The target is bL17, a protein of the large subunit of the bacterial ribosome. The binding site centres on a group of its strands, flanked by helices and the loop at its C-terminal end, and it mixes charged side chains with hydrophobic ones. The binder is a 124-residue nanobody.

Target sequence: MRHRKAGKKLSRNASHRRALLRNLVTELLRHGRIKTTLAKAKAMQSVAEKMITLGKRGDLHARRQALSFIQSKDMVHELFDTIAARYADRHGGYTRVLKLGQRQGDAAHIAIIELVEEK

Starting nanobody: QVQLVESGGGLVQAGGSLRLSCAASRRISLDYDMAWFRQAPGKEREFVAKISGSGSFTTYGDSVKGRFTISRDKGKNTVYLQMDSLKPEDTAVYYCAAIEVASEYRLRPGDDYWGQGTQVTVSS

Predicted structure:
């Protein structure tokens, strides 16, 4: 059995971690809710809310910034044309994290991140 | 396996109200959305309402907005559909469903659980 220190075992290159966060944020916007570890839910929360803030701005520069991260043209259109409009009267707090407790086996803390329904 | 049992269906006059219940055989965790669908004879199954596992996010079909309310009993495995201002067009078999949210290892919703349905008939 391989035994590694948690720090070295948990280290991933920045490219891999960025790709994972991109996928999670994209699927959060697509489905409105996604289940993951608590750590990942918290890490993606600020990124997801930044994407929604870009959608609320709506200008070309904001759209290009969103495209550079999400990379799905259809999801950026959805973000700017539909999702952001839900939060026109809200200033932050577009997502919430719900703790589900620990997963059996590895005891990882599991959570749901979801878009807040406004109106 | 989770079993879902609908109840509260019946015959009601137009303009009346009914309250449907959906009882789960086991506690439904927060990672499931609970929903109501309906199907009239010869028509496709239609989305009616959904409530998130937390209870903080509800969604309604356009044809029932403002007339129907979905809710849940936090201490029990029961979801309700309050149906007010019923119309003959609301006549259908109503199904309860539990829909697992997507996860990082499965990026689309997982397996669904469905009840056997309860008949609602709205007479004019």
């Amino acid at each position: 059995m391989r035994h590694r220190k948690a720090g070295k075992k948990l280290s991933r290159n920045a490219s891999h971690r960025r790709a994972l966060l991109r996928n999670l944020v994209t699927e959060l916007l697509r489905h409105g809710r996604i289940k993951t570890t608590l750590a990942k839910a918290k890490a993606m929360q600020s990124v997801a809310e930044k994407m929604i803030t870009l959608g609320k701005r709506g200008d070309l520069h904001a759209r290009r910034q969103a495209l550079s991260f999400i990379q799905s043209k259809d999801m950026v259109h959805e973000l700017f044309d539909t999702i952001a409009a839900r939060y026109a009267d809200r200033h932050g707090g577009y997502t919430r994290v719900l703790k589900l407790g620990q997963r059996q086996g590895d005891a990882a803390h599991i959570a749901i991140i979801e878009l807040v329904e406004e109106k | 396996q989770v079993q879902l049992v609908e109840s509260g269906g019946g015959l009601v006059q137009a303009g009346g109200s009914l309250r449907l219940s959906c009882a789960a055989s086991r506690r439904i965790s927060l990672d499931y959305d609970m929903a109501w669908f309906r199907q009239a004879p010869g028509k496709e199954r239609e989305f009616v309402a959904k409530i998130s596992g937390s209870g903080s996010f509800t969604t309604y079909g356009d044809s029932v907005k403002g007339r129907f309310t979905i809710s849940r009993d936090k201490g029990k495995n029961t979801v309700y559909l309050q149906m007010d201002s019923l119309k003959p067009e609301d006549t259908a078999v109503y199904y309860c469903a539990a829909i697992e949210v997507a996860s990082e290892y499965r990026l689309r919703p997982g397996d669904d659980y469905w009840g056997q349905g309860t008949q609602v008939t709205v007479s004019s």

Residues are numbered sequentially along each chain, without an antibody numbering scheme. All structures and binding outcomes here are computed, and none is measured.

At the start, the binder's CDR3 runs along the target strand that carries R33 and K35, CDR1 reaches toward target L100, and CDR2 sits by target E114 and E117. Each mutant is built on the running best and compared with it.

## Mutant 1: four positions in CDR3

The first mutant is S103→R + E104→D + L107→I + R108→Y. Binder S103 rests on target K35, while E104 hydrogen-bonds to target K35 and T36 and forms a salt bridge with K40. Binder L107 touches target E27 and H31, and R108 has no lasting partner.

The combination is predicted to hurt binding. No reliable pose emerges, so the loss cannot be traced to any one substitution, and the starting design stays.

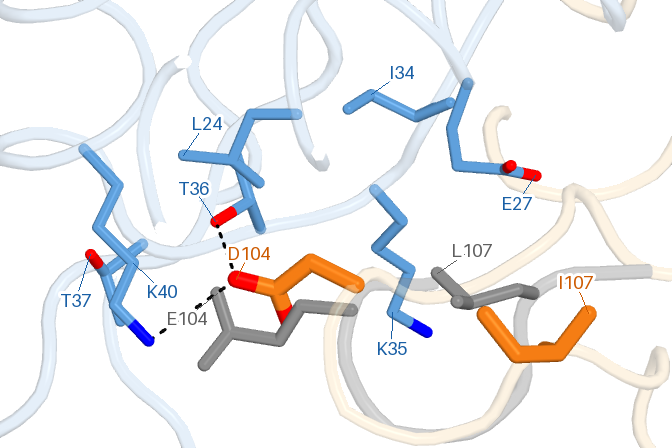
E104→D and L107→I near target E27, K35, T36 and K40, with old side chains in gray, new ones in orange and target residues in blue. The close-ups each come from a single predicted structure, whose polar contacts are dashed; a bond that most other predictions lack is treated as absent in the text.

## Mutant 2: serines to threonines

S52→T + S103→T adds a methyl group to two binder serines: one in CDR2 against target R33, the other in CDR3 against target K35.

This variant is expected to bind less tightly than the running best. Its placement on the target is uncertain, leaving no contacts to explain why such a conservative pair fares worse.

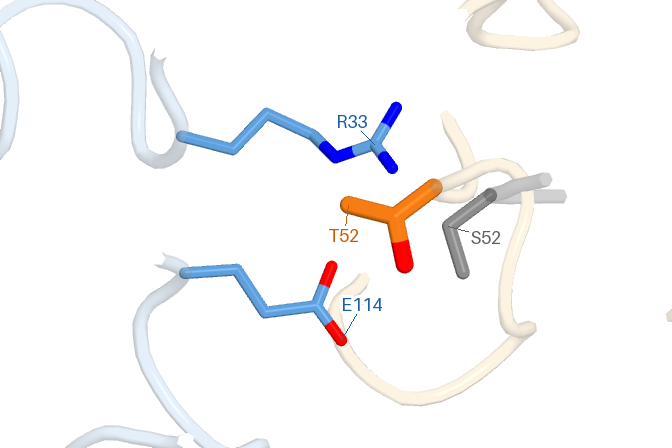
S52→T beside target R33 and E114.

## Mutant 3: a glycine and a proline

In G53→K + P109→G, both original residues lie at the fringe of the interface. Binder G53 in CDR2 grazes target R33, and P109 in CDR3 grazes target H31.

The pair makes the binder less sticky in the model, with no dependable pose. A lysine near the target's arginine could be repelled, and a glycine could loosen CDR3, but both ideas are guesses. Neither substitution is kept.

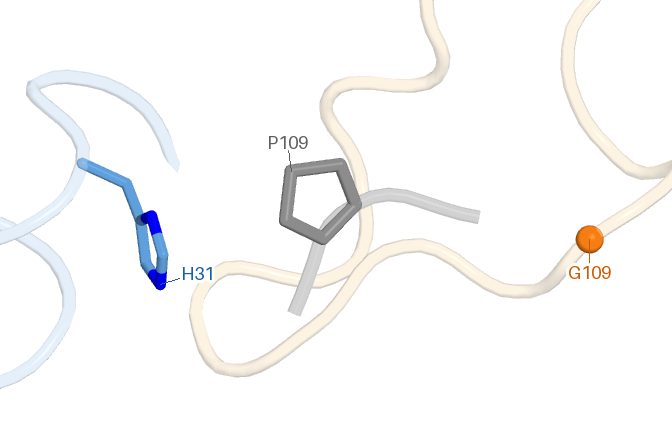
P109→G near target H31, with the variant laid onto the earlier design's pose.

## Mutant 4: rings at 31 and 108

Next is D31→F + R108→H. Binder D31 in CDR1 forms a salt bridge with target K35 and lies against target L100 and I112. Binder R108 makes no regular contact.

The change seems to weaken predicted binding, and the complex is not modelled with confidence. Phenylalanine might suit the hydrophobic neighbours, but it cannot pair with the lysine's charge. That may be the cost, though the histidine could also contribute.

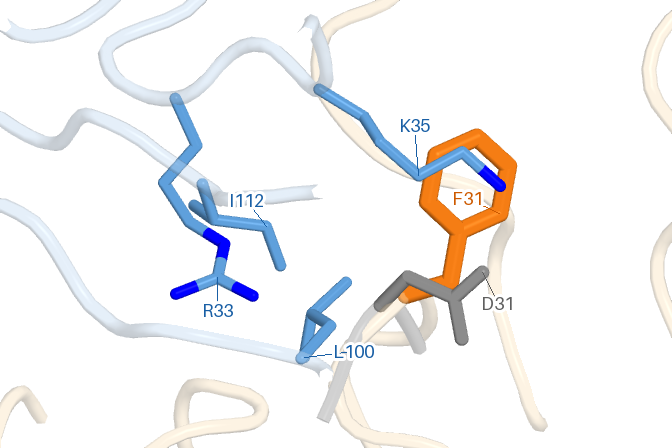
D31→F among target K35, L100 and I112, with the variant laid onto the earlier design's pose.

## Mutant 5: positions 54 and 104

S54→R + E104→Q alters two polar contacts: the hydrogen bond from binder S54 to target E114, and the salt bridge from binder E104 to target K40.

According to the prediction, this variant binds worse than the running best, which is still the starting design. There is no trustworthy pose to inspect. Glutamine lacks the charge that complements K40, and arginine may be too long for the serine's spot, so either could be responsible.

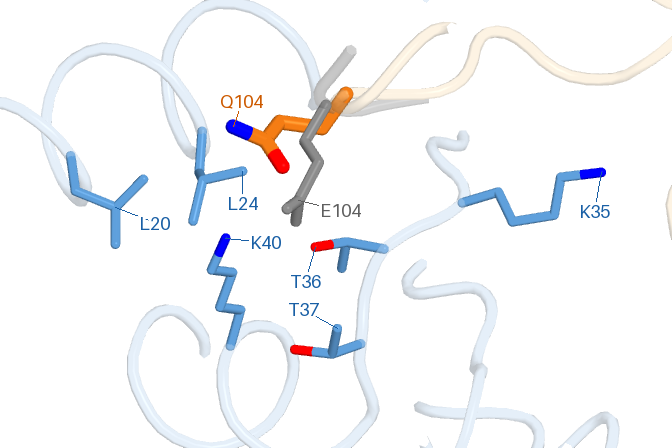
E104→Q near target K35, T36 and K40.

## Mutant 6: all three loops

D31→E + S52→T + F57→W + E104→D keeps each residue's chemical class while changing its size. Binder D31 and E104 pair with target K35 and K40 respectively, S52 lies on target R33, and F57 in CDR2 touches only target E117.

The result is a predicted gain in affinity, and all four substitutions are carried forward. Binder W57 spreads across target I83, R86 and Y87 in a helix, as well as G32, L115, V116 and E117. Binder E31 and D104 preserve both salt bridges, and T52 stays on target R33. New hydrogen bonds link binder Y32, K50 and S56 to target R33, H31 and L115 respectively.

The broad tryptophan ring filling a partly hydrophobic patch is a plausible explanation, although it is not tested alone. S52→T and E104→D both appeared in losing mutants, so their company evidently matters.

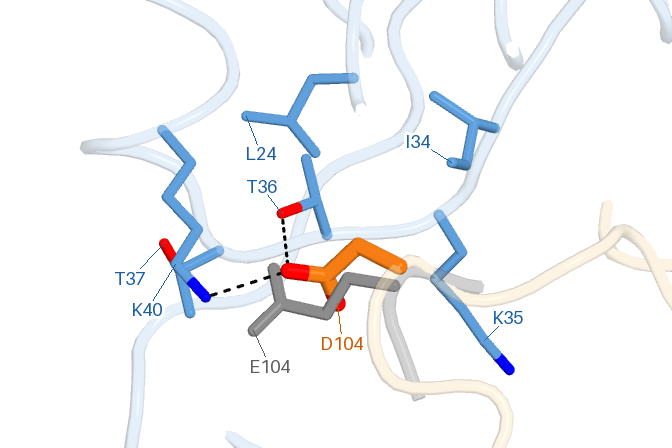
E104→D beside target L24, K35, T36 and K40.

## Mutant 7: around target R33

L30→A + Y32→F + D33→S + T52→S changes four binder residues that meet target R33. L30 and Y32 hydrogen-bond to it through their backbones, D33 forms a salt bridge, and T52 leans on it. Binder L30 also touches target L98.

Predicted binding drops sharply, and no convincing pose remains. Trimming several of the arginine's neighbours, including its charge partner, probably removes too much support at once. The mutant 6 design stays.

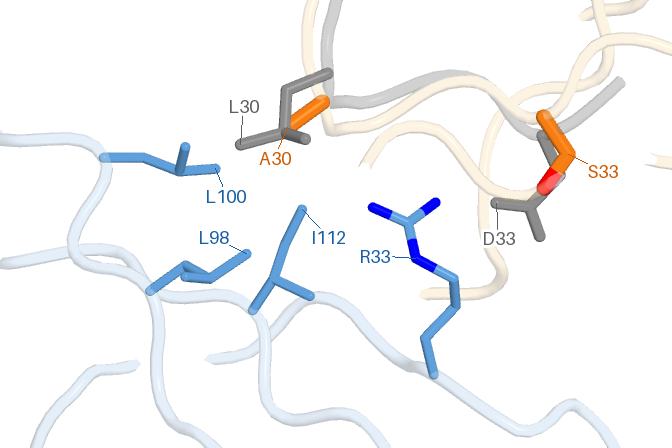
L30→A and D33→S near target R33, L98 and L100.

## Mutant 8: lysine at 56

S56→K is a single substitution in CDR2. The serine hydrogen-bonds to the backbone of target L115, and its own backbone pairs with that of target E117.

The lysine variant is computed to bind less tightly, without a well-defined pose. Nearby target glutamates might seem to invite a positive charge, but a long lysine probably cannot replace a short hydroxyl tucked against the backbone.

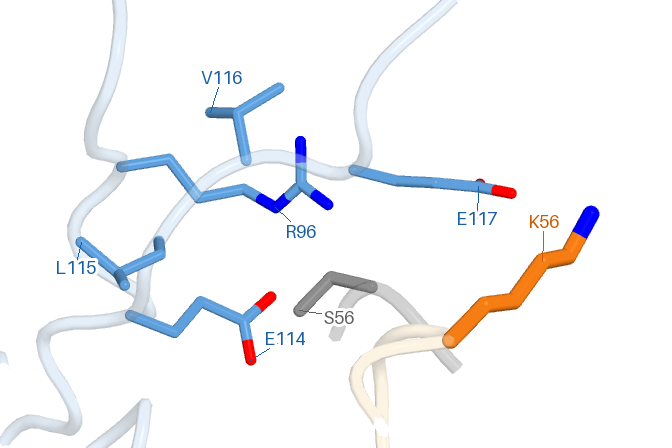
S56→K near target E114, L115, V116 and E117.

## Mutant 9: alanine at 56

S56→A removes just the hydroxyl from the same binder serine, which bonds to target L115 and E117.

This leaves the binder less sticky in the prediction. Alanine only brushes target R96, E114 and E117, and hydrogen bonds from binder Y32, K50 and T58 disappear too. With both a larger and a smaller residue losing, the hydroxyl appears to hold CDR2 in position. Serine stays.

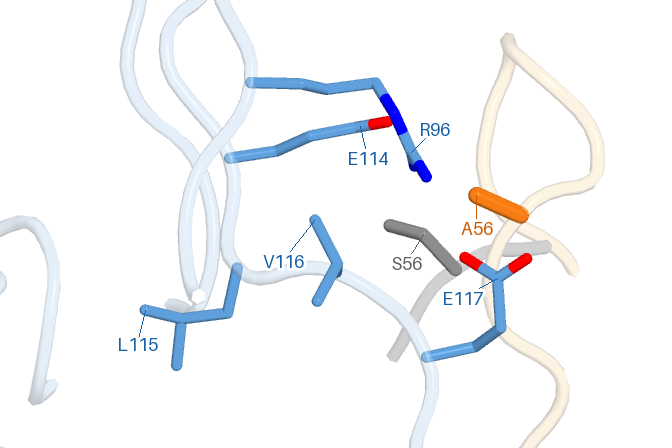
S56→A near target R96, E114, L115 and E117.

## Mutant 10: positions 28 and 102

In I28→L + A102→P, binder I28 in CDR1 has no persistent target contact, while A102 in CDR3 makes a backbone-to-backbone hydrogen bond with target K35.

The pair seems to help predicted binding and joins the running best. Binder P102 keeps the backbone bond and adds contact with target H31, while L28 still has no steady partner. Proline may also stiffen the loop in a useful shape, though its effect is not separated from the leucine's.

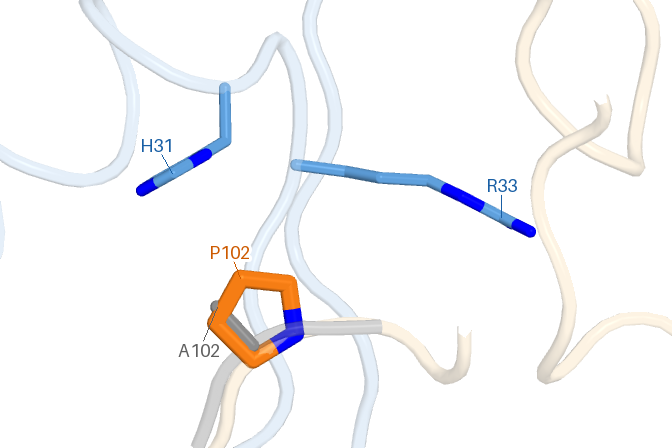
A102→P beside target H31 and R33.

## Mutant 11: glutamate at 30

L30→E puts a charge in CDR1, where the leucine's backbone hydrogen-bonds to target R33.

The prediction has this variant binding worse than the running best, so leucine stays. The backbone bond survives and no salt bridge appears, so the contacts do not explain the loss. A carboxylate may simply be a poor neighbour for nearby target L98.

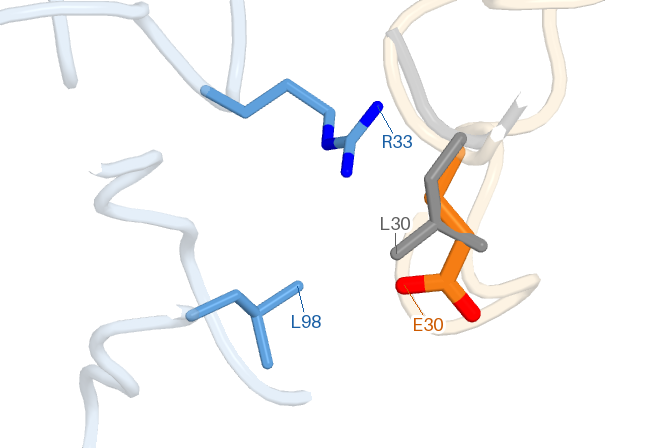
L30→E near target R33 and L98.

## Mutant 12: threonine at 54

S54→T adds a methyl group to the CDR2 serine that hydrogen-bonds to target E114.

Predicted affinity rises, and the substitution is kept. Threonine retains the hydrogen bond and also nestles against the glutamate, while binder S56 gains contact with target V116. The likely benefit is a snugger fit that preserves the hydroxyl.

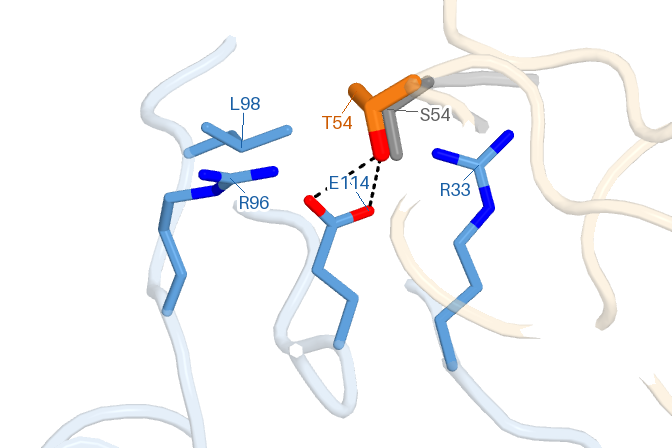
S54→T beside target R33, R96, L98 and E114.

## Mutant 13: positions 54, 102 and 103

T54→S + P102→A + S103→T reverses two earlier substitutions and revisits a third. Binder T54 sits on target E114, P102 on target H31 and K35, and S103 on target K35.

This seems to hurt predicted binding badly, and the mutant is dropped. Binder S54 and A102 keep their hydrogen bonds but lose the close fit against target E114 and H31. Binder Y32 and S56 also lose contacts, while T103 adds a bond to the target K35 backbone. The reversals are plausible culprits, suggesting that hydrogen bonds need good packing around them.

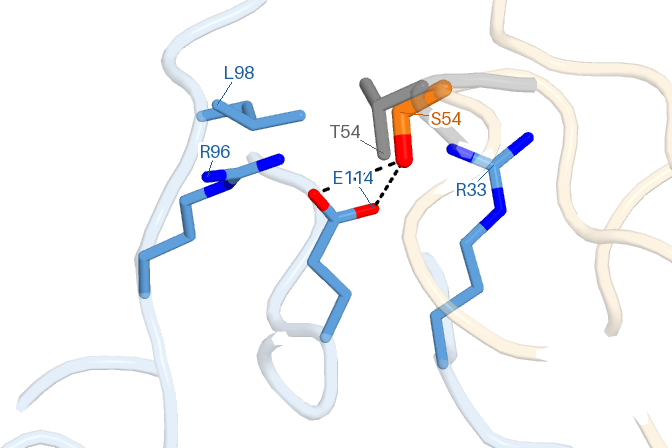
T54→S beside target R33, R96, L98 and E114.

## Mutant 14: three positions in CDR3

The substitutions are S103→T + Y105→E + D112→A. Binder S103 touches target K35, Y105 lies on target T36 and I110, and D112 has no stable contact.

The variant is expected to bind far more tightly, and it becomes the running best. Binder E105 forms a salt bridge with target R103, T103 remains on target K35, and A112 stays clear. Binder P102, D104 and L107 gain packing on target I34, K40 and N23 respectively. A few contacts go, including the salt bridge from binder E100 to target K35.

The new charge pair is an appealing explanation, but three residues change together. Threonine at binder 103, present in two losing mutants, is at least tolerated here.

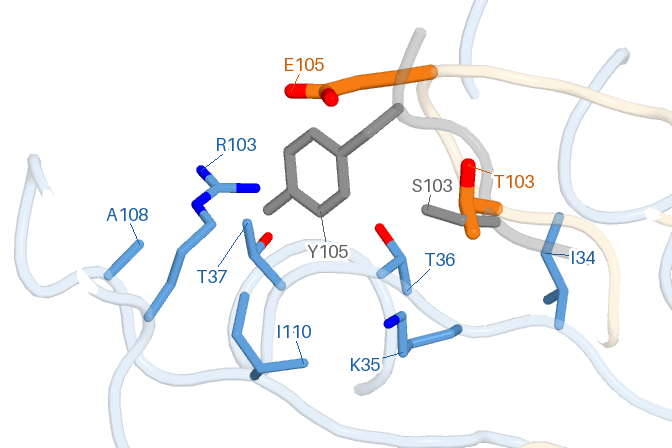
Y105→E and S103→T near target K35, T36, R103 and I110.

## Mutant 15: aromatics in CDR2

T52→W + W57→Y changes the binder threonine on target R33 and the tryptophan spanning target I83, R86, Y87 and L115 through E117.

The model gives a large loss of affinity. Binder W52 reaches target G32, R33 and E114, but Y57 touches only target E117. Binder E100 and V101 pick up target K35, while Y32, K50 and T54 lose hydrogen bonds. Bulk at 52 may displace the loop, and tyrosine, like the original phenylalanine, may be too small to cover the patch.

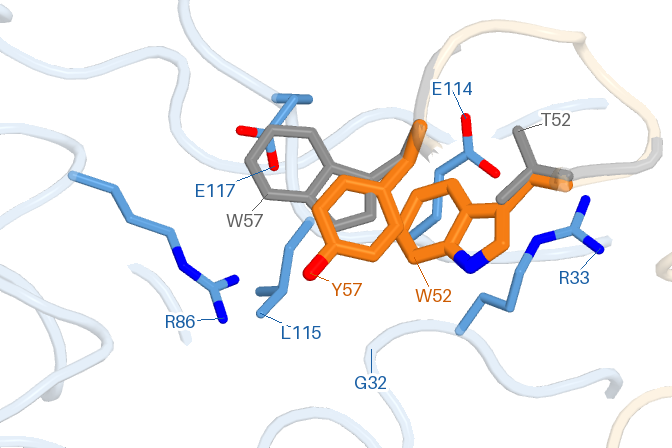
W57→Y and T52→W near target R33, R86, E114 and E117, with the old binder laid onto the new pose.

## What the predictions favor

The best design overall is mutant 14, with a confidently modelled interface and far stronger predicted binding than the start. It carries I28→L + D31→E + S52→T + S54→T + F57→W + A102→P + S103→T + E104→D + Y105→E + D112→A.

Final nanobody: QVQLVESGGGLVQAGGSLRLSCAASRRLSLEYDMAWFRQAPGKEREFVAKITGTGSWTTYGDSVKGRFTISRDKGKNTVYLQMDSLKPEDTAVYYCAAIEVPTDERLRPGDAYWGQGTQVTVSS

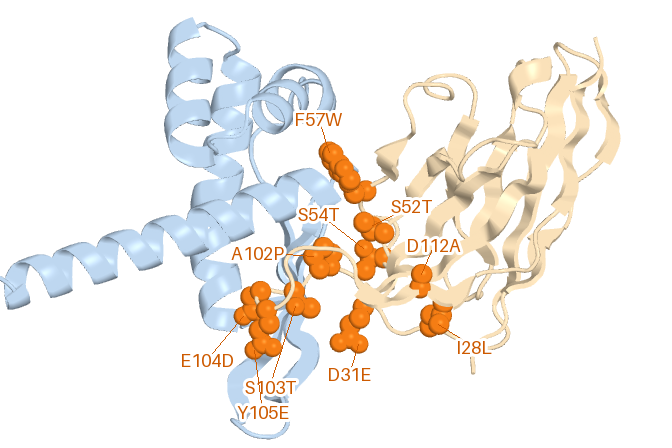
The whole final complex, with the target in pale blue, the binder in pale orange and side chains that differ from the start as orange spheres.

The predictions favor acidic side chains facing the target's positive charges: binder E31 for K35, D33 for R33, D104 for K40 and E105 for R103. Binder 102 and 104 anchor CDR3 through backbone bonds to target K35, with proline at 102 adding packing. In CDR2, the favored arrangement is a compact residue at 52, threonine at 54, serine at 56 and tryptophan at 57 across the patch by target I83 and Y87.

The clearest things to avoid, each tested alone, are replacing the serine at binder 56 with lysine or alanine and putting glutamate at binder 30. Combined substitutions also argue, less directly, against removing acidic partners, trimming side chains around target R33, or crowding binder 52 while shrinking 57.